Student: What surface does the binder cover on this target, a putative bacterial acetyltransferase?

The target sequence is: MKKLVIIGAGGFGREVKMLVDQINAVRPTYTFVGFYDDGKEVGTLVNGFPVLGNVADLNAVNEPLVVVLALGNPVYKKNVVTMLTNPLLSFDTLIHPSVIIGNDAVSIGKGTVICAGNIITCNISIHDFVTLNLACTIGHDTILDNFVSLMPGVNVSGEVRLGEGVYVGTGAKIINQLEIGNNTTVGAGAVVSKALPANCTAVGIPAKPIKFHS

The starting minibinder, 69 residues long, is: MTLRERVRAGIKKFAKAEGYEFKDPFLFNSALAYLVEQSMVEGYNPKQVRAFVKQQIKEIVAYQREINQ

This is the structural model for those sequences.
């Protein structure tokens, strides 16, 4: 069985631990060792498992280790991946056993986390380090670029492109045949009915930019 | 005080400090939902929530003024 650690010891980290447990319940795959987290003291117990160090400490690990990013913030995901240069680290994609994935032209990259209750239909490209939190739906011909994060209950219609580093808040709905530019944040509960530019935060029904990132 | 109440109070306080009033309740409530979720996702404590809301409102108000020219 592969040794596995989780980056992020907060609420989502505990949910990713549940995901690991439920994968193992179907087929023993991983030995969970503990968490790495920059905001918690080494030795702190999180549901009975230790915080083993800061994220940078993973560069000094001297054995093969699967690393899972339990992080919702796309910028922090990118920063962590860039910082980790240790060749002994690998980034398995974790998919909850309850996830429905179509057989026709679906690809899923590395380091991606797909939580319980997701439905992924057909002709879909999910890239690296994508986070699909609980109960999302991904429609046909959709592209989720690197580091995209969907919070729980997001519905993505067909023929949608979410650019690199897009964050979509809880319960947001994205209508078909549109693109959301890189690094844009969609607020919780928003309905995106038109393409959104890069580098903004858009909220509401319909979703409209309320600020641009500097 | 709940996270939502704290964020709501912060929006009003920091918008006033920027000399701005949210006249559209839908815009106000949409910004509230966004800031609450971001605070939850990041796991902010009350001090961090205040700092986050302060900075975000400054940016939002600046943009709202620009588009209302």
């Amino acid at each position: 069985m592969k040794k596995l650690v989780i980056i992020g010891a907060g609420g989502f980290g505990r949910e990713v631990k549940m995901l690991v447990d439920q994968i193992n319940a179907v087929r023993p795959t991983y030995t969970f060792v503990g968490f790495y987290d920059d905001g918690k003291e080494v030795g702190t117990l999180v549901n009975g498992f230790p915080v083993l160090g800061n994220v940078a400490d993973l560069n000094a690990v001297n054995e093969p280790l699967v690393v899972v990013l339990a992080l919702g913030n796309p910028v922090y995901k990118k920063n962590v991946v860039t910082m980790l240069t240790n060749p002994l680290l690998s980034f398995d994609t974790l998919i909850h056993p309850s996830v429905i994935i179509g057989n026709d032209a679906v690809s899923i990259g590395k380091g991606t986390v797909i939580c319980a209750g997701n439905i992924i239909t057909c002709n879909i490209s999910i890239h690296d380090f994508v986070t699909l939190n609980l109960a999302c739906t991904i429609g046909h011909d959709t592209i989720l670029d690197n580091f995209v994060s969907l919070m729980p209950g997001v519905n993505v219609s067909g023929e949608v492109r979410l650019g690199e580093g897009v964050y979509v808040g809880t319960g947001a709905k994205i209508i078909n045949q549109l693109e959301i530019g890189n690094n844009t944040t969609v607020g919780a509960g928003a309905v995106v009915s038109k393409a959104l530019p890069a580098n903004c935060t858009a909220v509401g029904i319909p979703a409209k930019p309320i600020k641009f990132h500097s | 005080m709940t996270l939502r109440e704290r964020v709501r109070a912060g929006i009003k306080k920091f918008a006033k400090a920027e000399g701005y009033e949210f006249k559209d309740p839908f815009l106000f409530n949409s910004a509230l939902a966004y800031l609450v979720e971001q605070s939850m996702v990041e796991g902010y404590n009350p001090k961090q929530v205040r700092a986050f809301v302060k900075q975000q409102i400054k940016e939002i108000v600046a943009y709202q003024r620009e588009i209302n020219q």

Tutor: It lays its second and third helices across a patch of loops and strands, mostly from the target's C-terminal part. The structures we discuss are models of the complex, and every outcome is computed from them rather than measured.

Student: What happens when the binder's Tyr34 changes to Gln?

Tutor: Tyr34, on helix 2, rests against the target's Thr185, Thr201, Val203 and Lys211. The mutant comes out behind the starting design in the prediction. The model cannot place it reliably, so its contacts are unknown, but a flexible, polar Gln probably covers this patch less well than a broad ring.

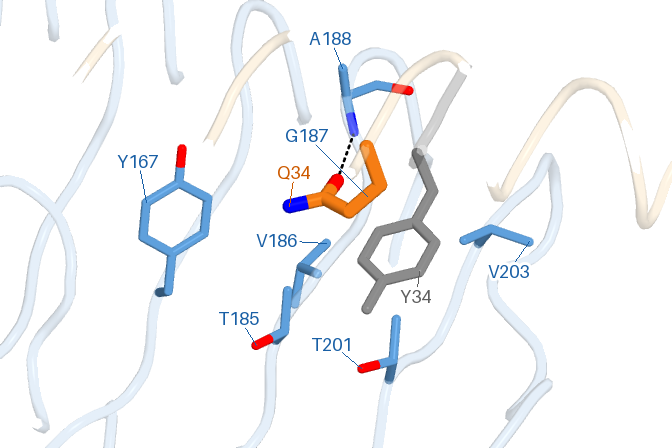
Tyr34 to Gln near target Thr185, Thr201 and Val203, with the old side chain gray, the new one orange and target residues blue. In every panel, a dashed line is a polar contact in that particular model; only those that persist from model to model count as bonds in the text.

Student: And Glu59 to Trp?

Tutor: Glu59, on helix 3, forms a salt bridge with the target's Lys211. Computed binding goes down, and no dependable pose emerges. A bulky, uncharged ring may be a poor neighbor for that lysine.

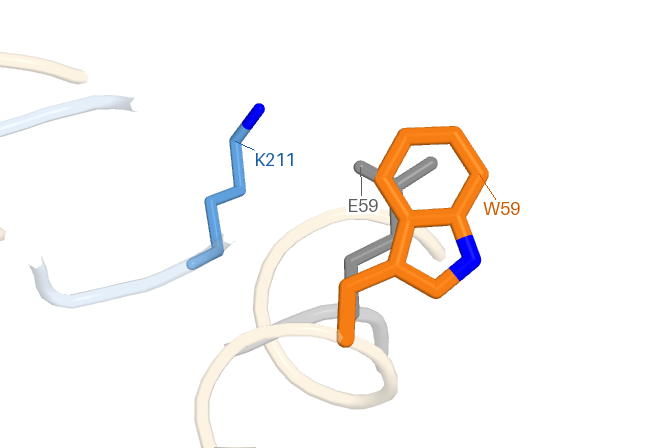
Glu59 to Trp, beside target Lys211.

Student: What about Glu37 to Asp, which keeps the charge?

Tutor: Glu37, on helix 2, lies against the target's Gly169, Thr170 and Ala188, hydrogen bonding to both the side chain and backbone of Thr170. This mutant is less likely to bind, by the model. Asp bonds to target Tyr167 and Thr170 and still touches Ala188, but loses the backbone bond, probably because it is one carbon shorter.

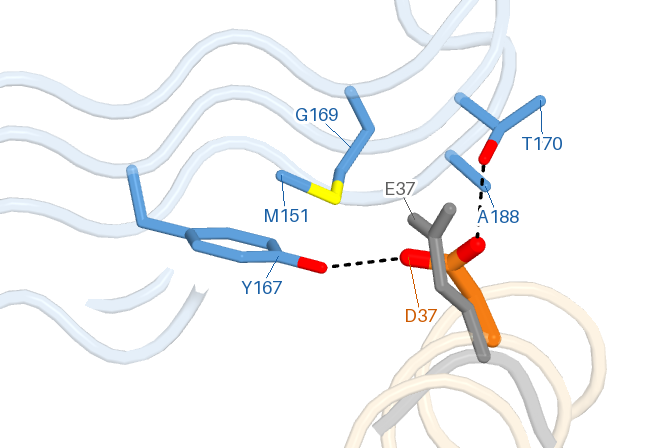
Glu37 to Asp, with target Tyr167, Gly169, Thr170 and Ala188.

Student: How does Phe26 to Trp fare?

Tutor: Phe26, also on helix 2, sits against the target's Gly204 and Ile205. The mutant falls behind in the prediction, so the start remains the incumbent, our best design so far. Trp touches target Val203, Gly204 and Lys208. Elsewhere, binder Leu27 gains contact with target Ile210, while binder Tyr34 loses target Lys211. The larger ring may shift how the helix sits.

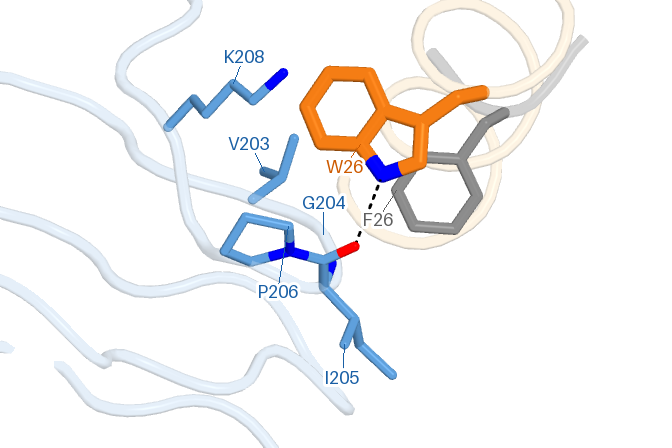
Phe26 to Trp, with target Val203, Gly204, Ile205 and Lys208.

Student: What does Ser30 to Ala do?

Tutor: Ser30, on helix 2, touches Val203 in a target strand. Computed binding goes up, and this mutant becomes the incumbent. Ala touches the same valine, so the likely reason is chemical: a methyl group suits a hydrophobic neighbor better than a hydroxyl that needs a hydrogen-bond partner.

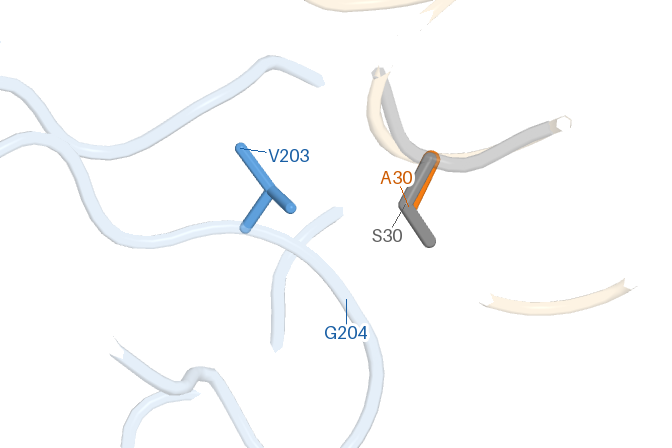
Ser30 to Ala, beside target Val203 and Gly204.

Student: And Glu42 to Asn?

Tutor: Glu42, on helix 2, hydrogen bonds to Asn73 in a target loop. The prediction puts the mutant ahead, so Asn42 joins Ala30 in the incumbent. Asn keeps that bond and also rests against target Tyr76. The added contact may help, as may removing a charge.

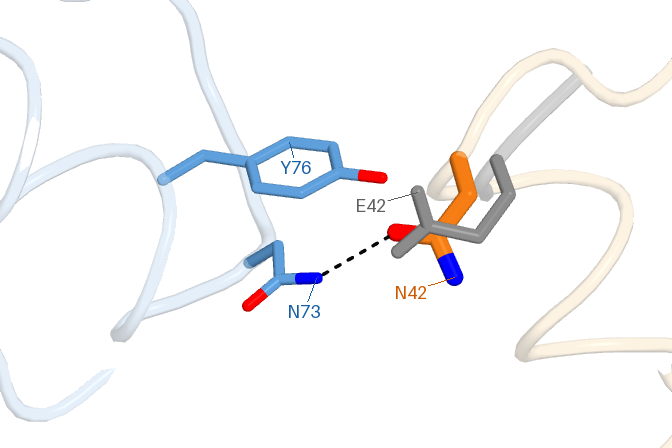
Glu42 to Asn, with target Asn73 and Tyr76.

Student: What does Glu37 to Asp do in this background?

Tutor: Here Glu37 hydrogen bonds to target Tyr167, Thr170 and the Thr170 backbone, and lies against both residues and Gly169. Again the mutant comes out behind in the prediction. Asp still bonds to Tyr167 and Thr170 and touches target Ala188, but misses the backbone and Gly169. Binder Gln38 also stops leaning on Tyr167. Insufficient reach remains the likely cause.

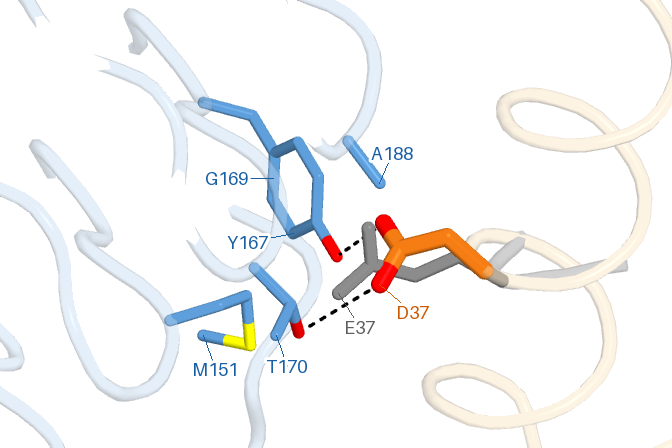
Glu37 to Asp, among target Met151, Tyr167, Gly169, Thr170 and Ala188.

Student: And Glu37 to Val?

Tutor: That replaces the same Glu, with its bonds to target Tyr167 and Thr170. Computed binding goes down sharply, and the model finds no convincing placement. Val is short and its side chain cannot hydrogen bond, so it presumably loses even the bonds that Asp retains.

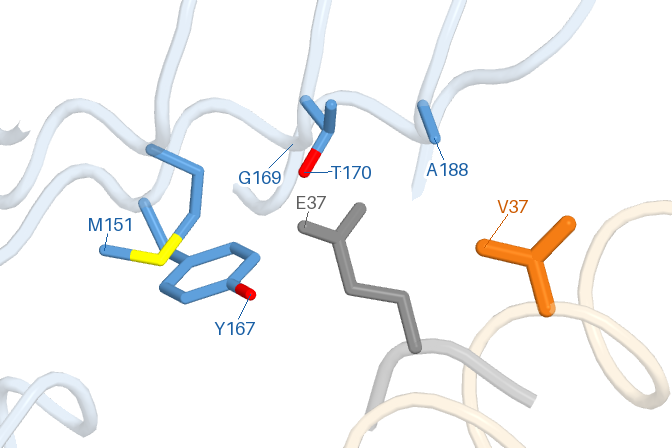
Glu37 to Val, with target Tyr167, Gly169 and Thr170.

Student: What about Ala31 to Ile?

Tutor: Ala31, on helix 2, only grazes the target's Val203. By the model, the mutant is more likely to bind, and Ile31 is carried forward. Ile just brushes target Val203 and Ile210, while binder Gln38 loses its packing against target Tyr167. Extra hydrophobic surface may help, but such light contacts don't really explain the gain.

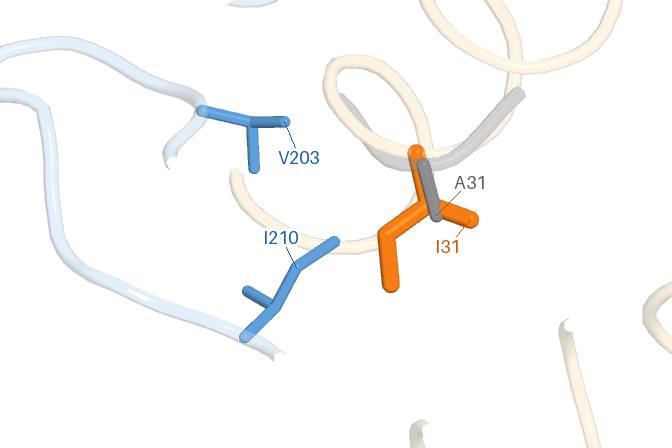
Ala31 to Ile, near target Val203 and Ile210.

Student: How does Glu59 to Asp compare?

Tutor: Glu59 still has its salt bridge to target Lys211. Computed binding is about level, so the incumbent keeps Glu. Asp hardly reaches the lysine, which suggests the bridge itself is dispensable. The trouble with Trp may instead be its bulk or its lack of negative charge.

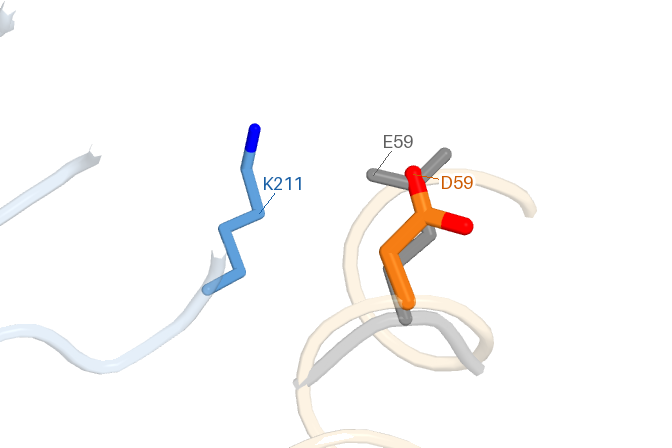
Glu59 to Asp, beside target Lys211.

Student: And Gln56 to Met?

Tutor: Gln56, on helix 3, hydrogen bonds to that same target lysine. The mutant comes out far behind in the prediction. There is no trustworthy pose to inspect, but Met is similar in size and lacks the amide, so losing a polar partner for Lys211 is a plausible cause.

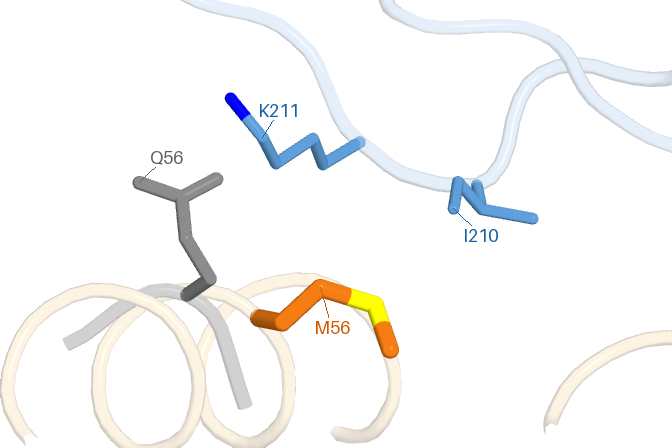
Gln56 to Met, laid onto the incumbent's pose, with target Ile210 and Lys211.

Student: What happens with Tyr44 to Leu?

Tutor: Tyr44 sits in a binder loop and has no consistent contact with the target. The prediction is essentially unchanged, and the incumbent stays. Leu makes no lasting contact either, which probably explains the tie.

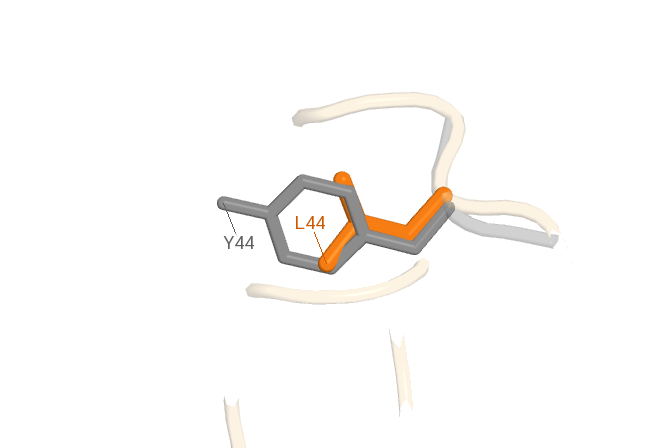
Tyr44 to Leu, with no target residue close enough to draw.

Student: And Tyr63 to Asn?

Tutor: Tyr63, on helix 3, lies along the target's Pro209, Ile210, Lys211 and Phe212. The model makes this mutant less likely to bind. Asn reaches only Ile210 and Lys211, although binder Tyr34 picks up contact with that lysine. A small polar side chain probably covers too little of the strand.

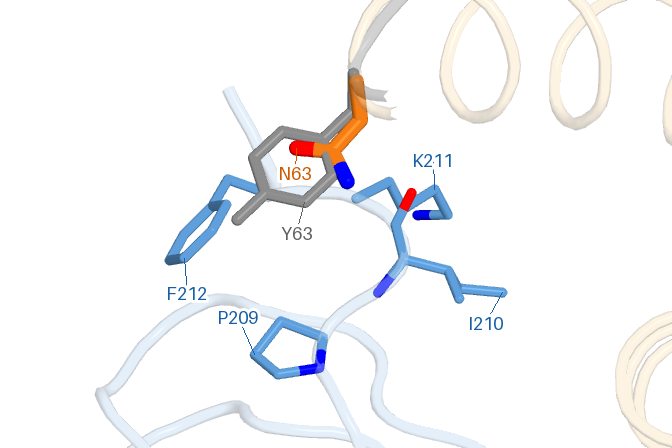
Tyr63 to Asn, with target Pro209, Ile210, Lys211 and Phe212.

Student: What about Val41 to Asn?

Tutor: Val41, on helix 2, nestles against the target's Gly72, Asn73 and Tyr167. Computed binding drops. Asn trades that packing for a hydrogen bond to Tyr167, while binder Tyr34 gains contact with target Gly187. The new bond apparently doesn't repay the lost nonpolar fit.

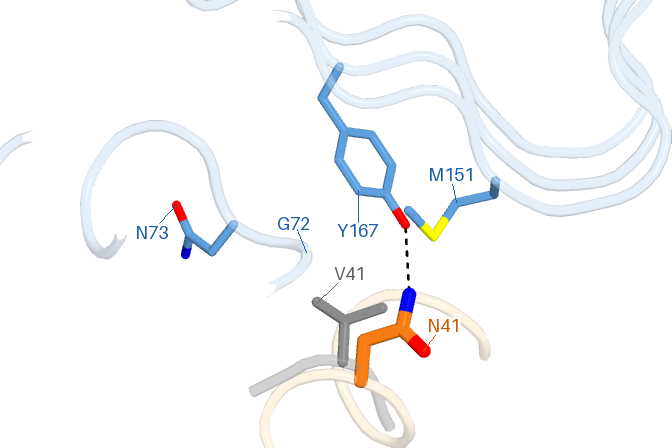
Val41 to Asn, with target Gly72, Asn73 and Tyr167.

Student: And Tyr63 to Phe?

Tutor: This removes the hydroxyl from the ring lying along target Pro209 through Phe212. Mutant and incumbent come out about even in the prediction, so Tyr stays. Phe keeps the same partners, while binder Glu37 gains contact with target Met151, and binder Gln38 with target Tyr167. Taken with the Asn mutant, this suggests the ring matters more than its hydroxyl.

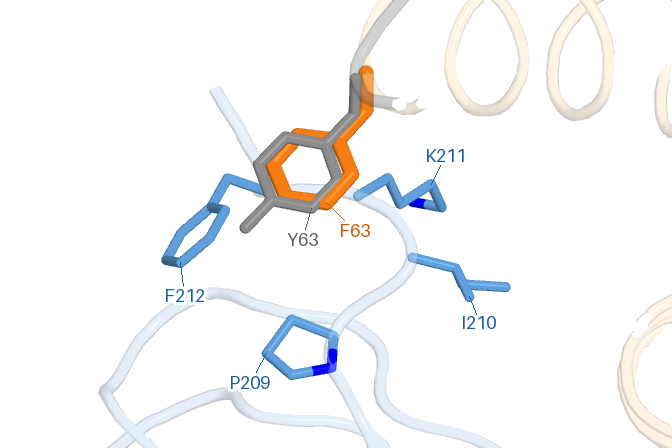
Tyr63 to Phe, along target Pro209, Ile210, Lys211 and Phe212.

Student: Which design is best overall?

Tutor: The incumbent carrying Ser30 to Ala, Ala31 to Ile and Glu42 to Asn. It comes out far ahead of the start in the prediction, with a confidently modeled interface.

Its sequence is: MTLRERVRAGIKKFAKAEGYEFKDPFLFNAILAYLVEQSMVNGYNPKQVRAFVKQQIKEIVAYQREINQ

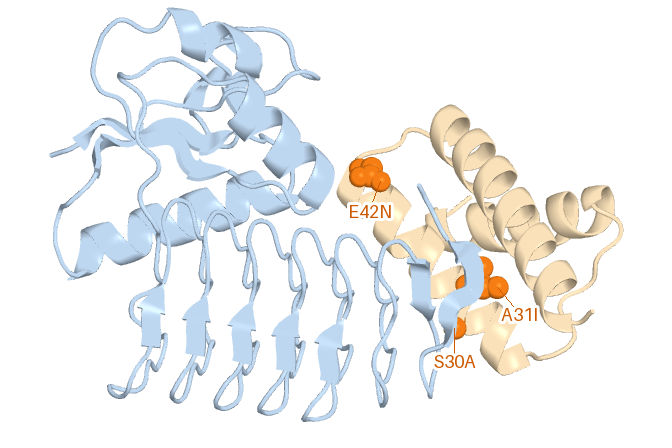
The whole final complex, with the target pale blue, the binder pale orange and the side chains that differ from the start as orange spheres.

Student: So what does this target want from a binder?

Tutor: On binder helix 2, the predictions favor Glu37, long enough to reach the backbone of target Thr170, along with the ring of Tyr34 and nonpolar Val41. They prefer Ala30 and Ile31 near target Val203, and neutral Asn42 beside target Asn73.

On helix 3, they favor Gln56 as a hydrogen-bond partner for target Lys211, either acid at position 59, and Tyr or Phe at 63 to cover the strand. Binder Ile60 also rests on target Ile210 and Lys211, though no mutant tests it.

They argue against Trp at binder positions 26 or 59, and against polar amides replacing the packing side chains at 34, 41 or 63. Shortening Glu37 is also disfavored, and the largest predicted losses come from giving up its polar group or that of Gln56 for a hydrophobic side chain.